A binder for this site on a Fis family transcriptional regulator from Cyanophyceae faces a problem of mixed chemistry: nonpolar side chains lie among carboxylates and lysines on a mostly helical surface. Covering the former risks stripping water from the latter. Structures and outcomes here are all computed, so every change in binding is a prediction rather than a measurement.

Target sequence: MDPVSLILAALVAGAAKTAGGVAQDAYDGLKALIKRKFESQGKSDSATILDKYEQKPEKTKPLLEDELTEIGADKDEEIVKLAQKLMEQLNPQAAADGKFNVQISGGTVQGLTQQNTGTINQNFS

Starting design, a minibinder of 63 residues: NVSKETKRYLRYIAAYLKIMGGSEEAKAMRRSIRIFLIDVVDDDVDHAAEEAAAEAAVRKLLN

Folding the sequences together gives this model.
């Protein structure tokens, strides 16, 4: 499953299941991370799209997908791993079947702390 | 009360802004149009499919 699809699935599944402390904490945390990322890029109006996705997921999905990709949420290991954790809590059988496995582009890149300066990122020139 | 024709025009405008625009202003305008359409589109309309169709149509016009 690609990372954006995983994030979208986690948001709709989390919204549909409002009970159960740990799952609720993961859902609230995922929304908070995404909202913070929108706000850090000056896109506070995009944060309201999360609320619309809860109410109208099919109508909102293309918009939210585009906005998540634009802010790099699909390459944010913290966001992607929390979405994965949420889906494992909500649907453990599908998780055990590998349905929520993803690869983040670049494999080992984890946001700014994963940048390899002066070690491996050398181009032939 | 937003007419079906107006909704269709707004979808084409949003699609144009996606494909032709790269500025933050174009992105903000497209985002605003898409948010508005979600609020006013009837439940019996497949909004996601209509949006995808408008984007495909604009891409064909540009190729």
């Amino acid at each position: 499953m690609d990372p954006v699809s995983l994030i979208l699935a986690a948001l709709v599944a989390g919204a549909a299941k409002t009970a159960g402390g740990v799952a609720q904490d993961a859902y609230d945390g995922l929304k908070a991370l995404i909202k913070r990322k929108f706000e850090s890029q000056g896109k506070s109006d995009s944060a309201t799209i999360l609320d619309k996705y809860e109410q109208k997921p099919e109508k909102t999905k293309p918009l939210l997908e585009d906005e998540l990709t634009e802010i790099g949420a699909d390459k944010d290991e913290e966001i992607v791993k929390l979405a994965q954790k949420l889906m494992e809590q909500l649907n453990p059988q599908a998780a055990a079947d590998g349905k929520f496995n993803v690869q983040i582009s670049g494999g080992t890149v984890q946001g700014l702390t994963q940048q390899n300066t002066g070690t491996i990122n050398q181009n032939f020139s | 009360n937003v007419s079906k024709e107006t909704k269709r025009y707004l979808r084409y405008i949003a699609a144009y802004l996606k494909i032709m625009g790269g500025s933050e202003e174009a992105k903000a305008m497209r985002r605003s149009i898409r948010i508005f359409l979600i609020d006013v589109v009837d439940d019996d309309v497949d909004h996601a499919a209509e949006e995808a169709a408008a984007e495909a149509a604009v891409r064909k016009l540009l190729n």

The binder meets the target mainly through its second helix. There, Lys27 pairs with target Glu70, Arg31 with target Asp45 and Glu67, and Arg30 and Arg34 with target Asp66. Binder Ile35 rests on target Ile49 and Lys52, Ile38 lies against target Lys59, Thr60 and Leu63, and Asp39 pairs with target Lys52. The following loop and the start of the third helix gather around target Lys59. Each round makes swaps in the parent sequence, meaning the best binder so far, and is judged against it.

Round 1 makes His47Val and Ala57Glu, both in the third helix, and the modelled interface improves greatly. Val47 leans on target Lys59 as the histidine did, while Glu57, like the alanine, has no lasting contact. Binder Val41 now also packs against that lysine, although Asp42 loses its backbone hydrogen bond there and Arg31 loses its packing with target Ser46 and Ile49. Valine may suit the lysine's hydrocarbon stem better, but the effects of the swaps cannot be separated. Both enter the parent sequence.

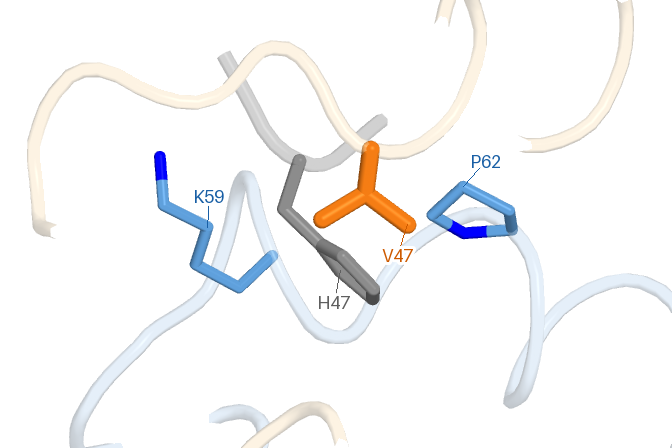
His47Val beside target Lys59 and Pro62, with the old side chain in gray, the new one in orange and target residues in blue. Here and below, any dashes link polar atoms that lie close in one sampled model; only those that persist from model to model count as bonds in the text.

Round 2 pairs Arg30Met in the second helix with Val45Gln in the loop, and the modelled interface holds about steady. In this parent Arg30 only grazes target Asp66, and methionine similarly skims target Leu63 and Glu67. Binder position 45 keeps its hydrogen bond to target Lys59 through the backbone, which plausibly makes the side chain unimportant. Neither swap is kept.

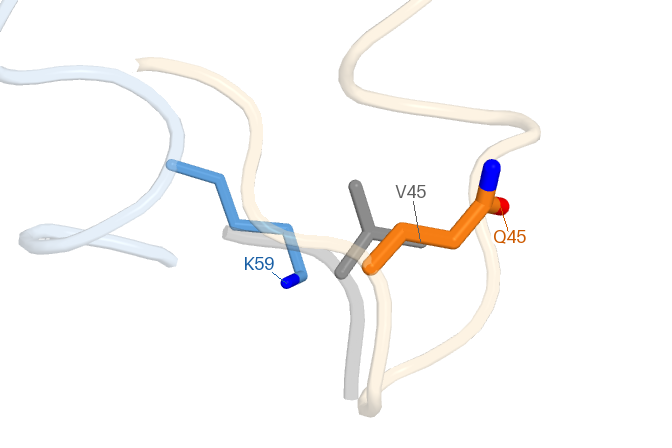
Val45Gln next to target Lys59.

With Arg31Phe and Ile38Val in the second helix, round 3 leaves the modelled interface essentially unchanged. Arg31 gives up its salt bridges to target Asp45 and Glu67 and its hydrogen bond to Ser46, while phenylalanine spreads over target Ser46, Ile49, Leu63 and Glu67. The nearby positive charge of target Lys43 no longer faces an arginine. The smaller Val38 stops packing on target Thr60 and Leu63, though binder Ile35 now reaches that leucine. New nonpolar contact may offset the losses. The parent sequence stands.

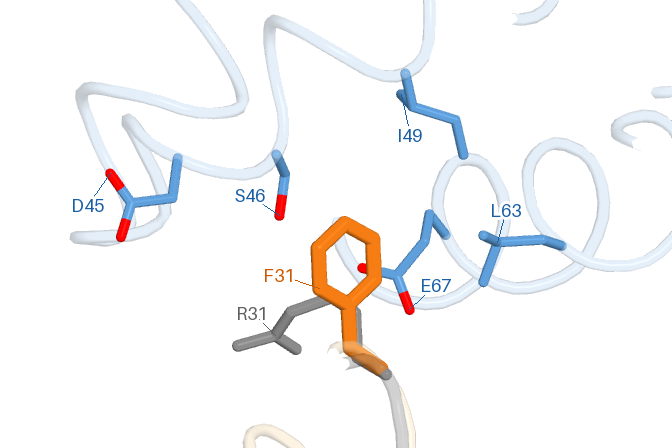
Arg31Phe among target Asp45, Ser46, Ile49, Leu63 and Glu67.

Round 4 introduces Arg34Met in the second helix and Ala48Phe in the third. The modelled interface deteriorates sharply. Arg34 pairs with target Asp66, hydrogen-bonds to the backbone of Pro62 and lies across Leu63, whereas methionine merely brushes that leucine. Phe48 makes fuller contact than alanine, covering target Pro62 and Leu63, but binder Ile35 comes away from target Ile49, and Ile38 from target Thr60 and Leu63. Lost polar bonds, crowding by the ring, or both could be responsible. The swaps are dropped.

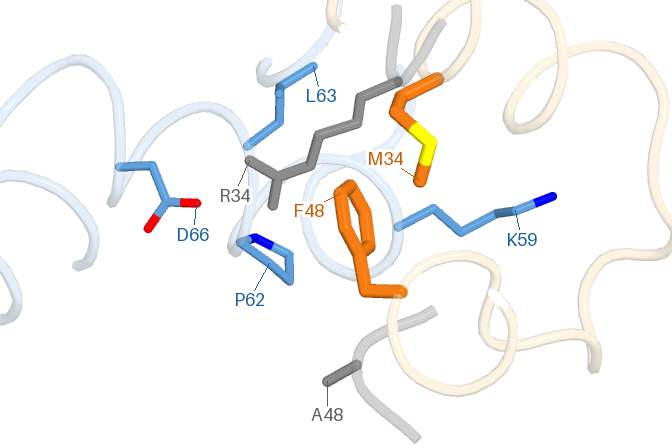
Arg34Met and Ala48Phe with target Lys59, Pro62, Leu63 and Asp66.

Ile38Asn, in the second helix, is the only swap of round 5, and the modelled interface deteriorates severely. The parent's isoleucine nestles among target Lys52, Lys59, Thr60 and Leu63, with a backbone hydrogen bond to Lys56. The variant cannot be placed reliably on the target, so its contacts are unknown. A polar amide is probably a poor substitute where hydrocarbon surfaces meet. Isoleucine stays.

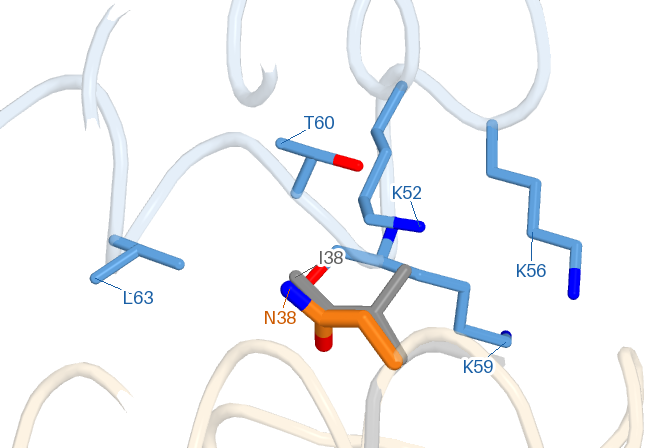
Ile38Asn laid onto the earlier design's pose, with target Lys52, Lys56, Lys59, Thr60 and Leu63.

In round 6, Leu61Arg near the end of the third helix improves the modelled interface. Neither residue makes sustained contact with the target, and the only other change is that binder Ile38 stops packing against target Lys59. The contacts do not explain the gain, although arginine generally suits an exposed position better than leucine. Arg61 is carried forward.

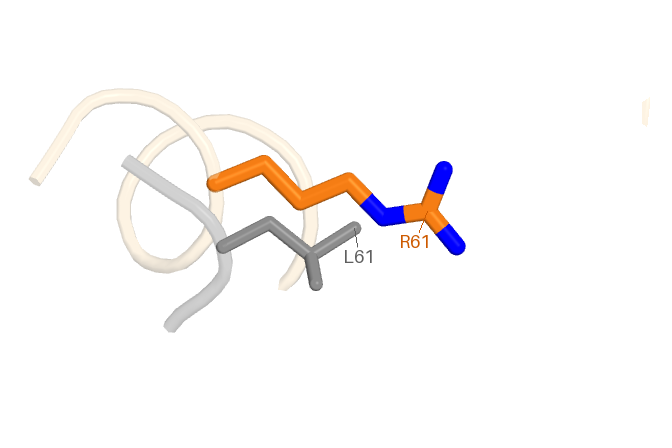
Leu61Arg, with no target residue close enough to be drawn.

Round 7 combines Tyr9Met in the first helix with Ser32Arg in the second, and the modelled interface stays about level. Binder position 9 has no stable target contact with either side chain. Ser32 has none either, and the longer arginine only just reaches target Asp45. Binder Ile38 regains its contact with target Lys59, without evident benefit. The parent sequence is retained.

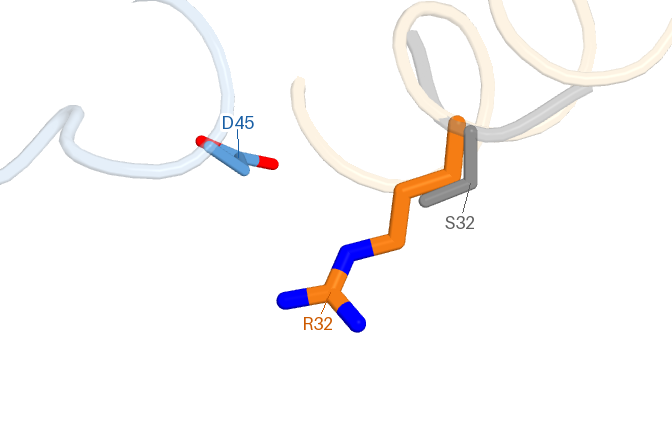
Ser32Arg near target Asp45.

Asp39Leu in the second helix and Asp44Glu in the loop make up round 8, in which the modelled interface deteriorates. Leucine trades the salt bridge with target Lys52 for packing against target Thr48 and Ile49. Glu44 pairs with target Lys56, where the aspartate had only skimmed Lys59. Other contacts shift as well: binder Ile38 reaches target Ile49 but loses its backbone hydrogen bond to Lys56, while Ile35 leaves target Lys52 and Val41 leaves target Lys59. The new contacts apparently fail to repay this disturbance around the lysines, and both swaps are discarded.

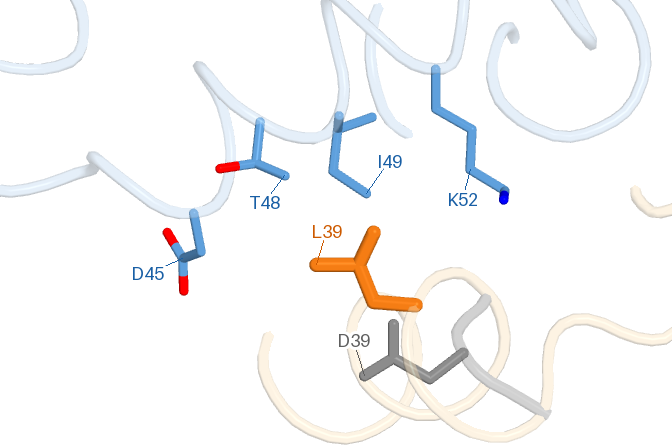
Asp39Leu, with the old binder laid onto the new pose, beside target Asp45, Thr48, Ile49 and Lys52.

Round 9 tries Ser32Arg with Lys60Arg in the third helix. The modelled interface improves. This time Arg32 forms a salt bridge with target Asp45, while binder position 60 has no persistent contact before or after. Extra positive charge beside that carboxylate is chemically reasonable, but the same swap brings no gain alongside Tyr9Met, so it cannot take sole credit. Both arginines join the parent sequence.

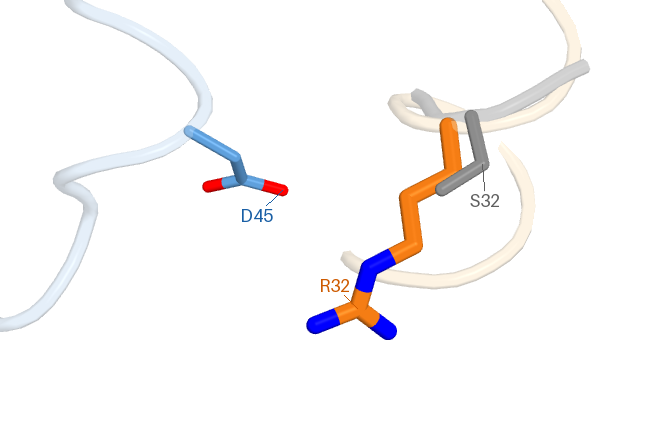
Ser32Arg and target Asp45.

Under Asp39Glu in the second helix and Asp42Ala in the loop, the modelled interface deteriorates in round 10. Glu39 keeps the pairing with target Lys52 and also bridges to Lys56, while position 42 remains marginal to target Lys59. However, binder Ile38 shifts its packing from target Lys52 to Lys59, and binder Asp43 and Val45 lose their backbone hydrogen bonds to the latter as Val41 gains such a bond. A rearranged loop may cost more than the added ion pair provides. Neither swap survives.

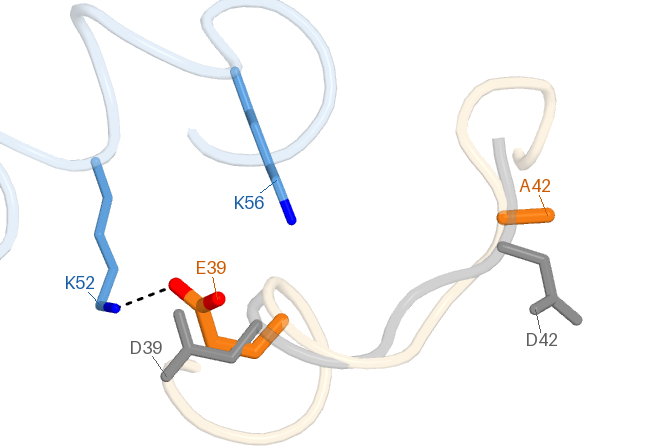
Asp39Glu and Asp42Ala with target Lys52 and Lys56.

Round 11 changes the loop with Asp43Leu, and the modelled interface is little affected. The backbone hydrogen bond to target Lys59 persists, suggesting that this position contributes through its main chain. Binder Arg32 loses its salt bridge to target Asp45 with no clear net cost, another reason for caution about that pairing's value. The parent sequence keeps Asp43.

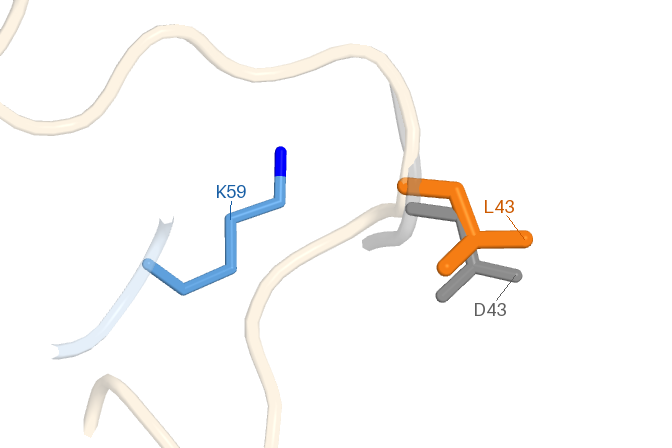
Asp43Leu beside target Lys59.

Round 12 places Val47Glu and Ala48Glu side by side in the third helix, and the modelled interface deteriorates markedly. Val47 rests against target Lys59, but Glu47 finds no steady partner despite its opposite charge. Glu48 presses on target Pro62, which alanine hardly reached. Losing nonpolar contact and setting a carboxylate against a proline ring are both plausible costs; a nearby lysine does not guarantee a salt bridge. The swaps are set aside.

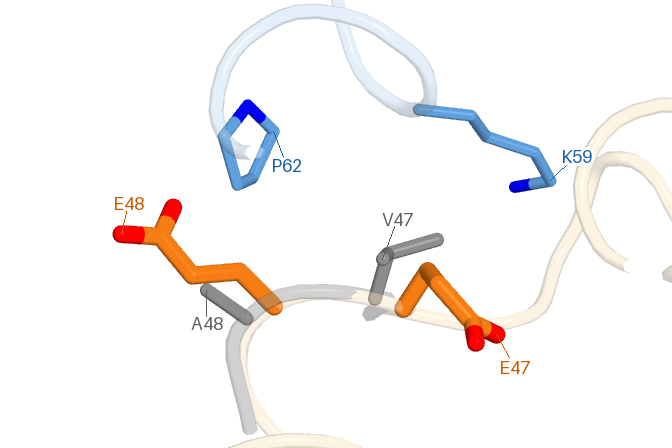
Val47Glu and Ala48Glu near target Lys59 and Pro62.

Arg34Pro and Asp39Gly, both in the second helix, come in round 13, and the modelled interface deteriorates steeply. The swaps remove the side chains that pair with target Asp66 and Lys52, and no dependable pose emerges. Proline interrupts helical hydrogen bonding and glycine adds flexibility, so the helix itself may also suffer. The parent sequence is unchanged.

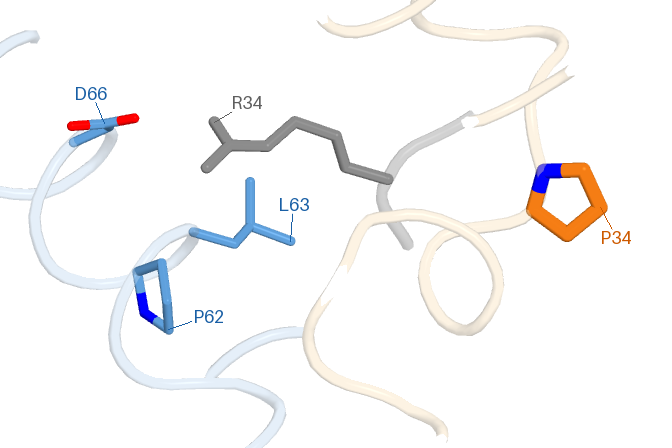
Arg34Pro laid onto the earlier design's pose, with target Pro62, Leu63 and Asp66.

In round 14, the second helix receives Arg34Ser and Ile35Tyr, and the modelled interface deteriorates greatly. The variant's position on the target is too uncertain to give contacts. Serine is presumably too short to reproduce arginine's reach to target Pro62 and Asp66, and tyrosine may be too bulky for isoleucine's place against target Ile49 and Lys52. Either could dominate, and neither is kept.

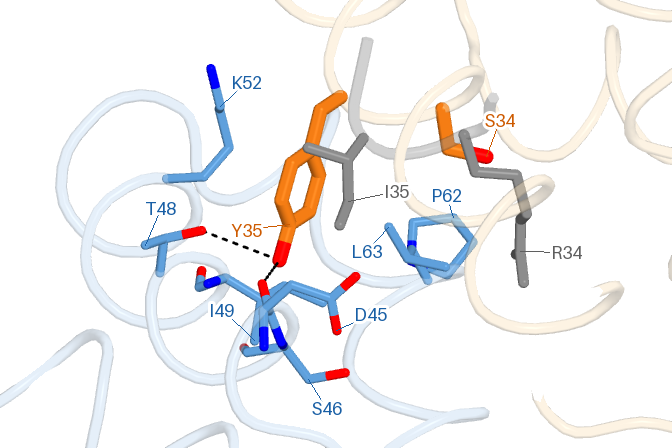
Ile35Tyr and Arg34Ser with target residues including Ile49, Lys52, Pro62 and Leu63.

Round 15 brings Arg31Lys in the second helix and Asp42Trp in the loop; the modelled interface deteriorates. Lysine preserves the bonds to target Asp45 and Ser46 and touches Ile49, but loses target Glu67. Binder Arg32 also loses its bridge to target Asp45. Trp42 settles against target Lys56, in place of aspartate's glancing contact with Lys59. Arginine's broad guanidinium may span the acidic residues better than an amine does, though the tryptophan could share the blame. The parent sequence stays.

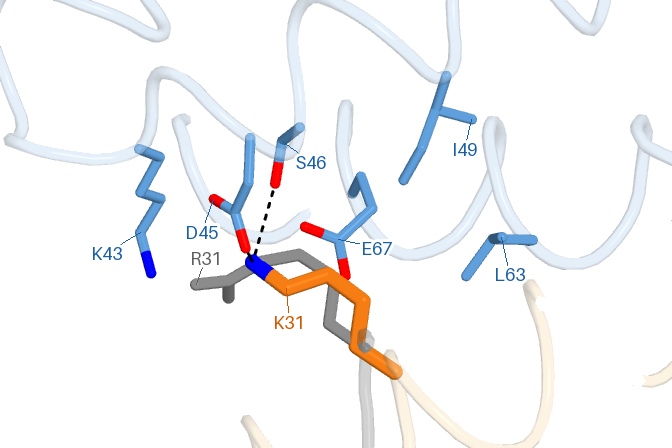
Arg31Lys among target Lys43, Asp45, Ser46, Ile49, Leu63 and Glu67.

Round 16 applies Arg34Gly in the second helix and Asp43Asn in the loop, and the modelled interface deteriorates heavily. Asn43 maintains the backbone hydrogen bond to target Lys59. Glycine gives up the bonds to target Pro62 and Asp66 and scarcely meets Leu63. Binder Lys18 and Arg30 now pair with target Asp66 without rescuing the design, suggesting that Arg34 supplies more than charge. Both swaps are rejected.

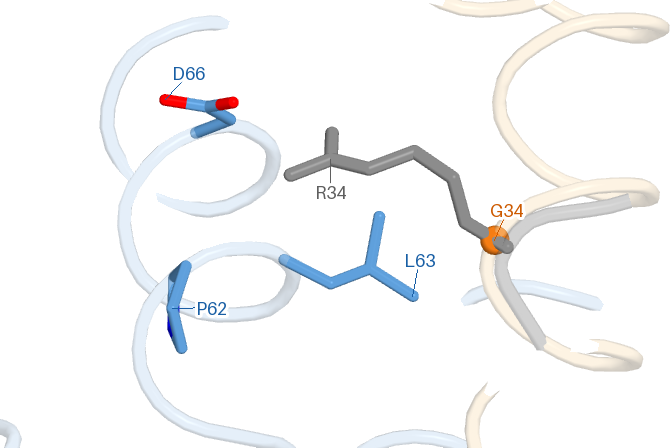
Arg34Gly with target Pro62, Leu63 and Asp66.

The best design is the parent sequence from round 9, carrying Ser32Arg, His47Val, Ala57Glu, Lys60Arg and Leu61Arg. Its interface is confidently modelled and is predicted to be far better than the starting one.

Final sequence: NVSKETKRYLRYIAAYLKIMGGSEEAKAMRRRIRIFLIDVVDDDVDVAAEEAAAEAEVRRRLN

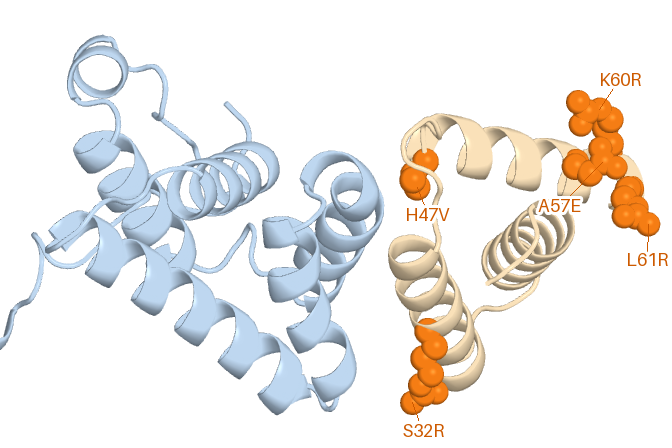
The whole final complex, with the target in pale blue, the binder in pale orange and side chains that differ from the start as orange spheres.

For this target, the predictions favor an intact binder helix with nonpolar residues flanked by matched charges. Position 38 calls for a hydrophobic side chain such as isoleucine near target Thr60 and Leu63, with binder Ile35 covering target Ile49. Arginine is favored at 34, where it engages target Pro62, Leu63 and Asp66 together; every design lacking it fares far worse, though each also carries another swap. Binder Asp39 suits target Lys52, and Arg31 suits target Asp45 and Glu67, although phenylalanine at 31 is tolerated alongside Val38.

Around target Lys59, the predictions favor compact nonpolar side chains at binder positions 41 and 47, and a loop that keeps its backbone hydrogen bonds at 43 and 45, where the side chains appear freer to vary. Away from the interface, they prefer arginine to leucine at 61. They argue against a polar amide at 38 and, less cleanly because the swaps come in pairs, against helix breakers in the contact helix, leucine or glutamate at 39, aromatic bulk at 35 or 48, and carboxylates at 47 and 48.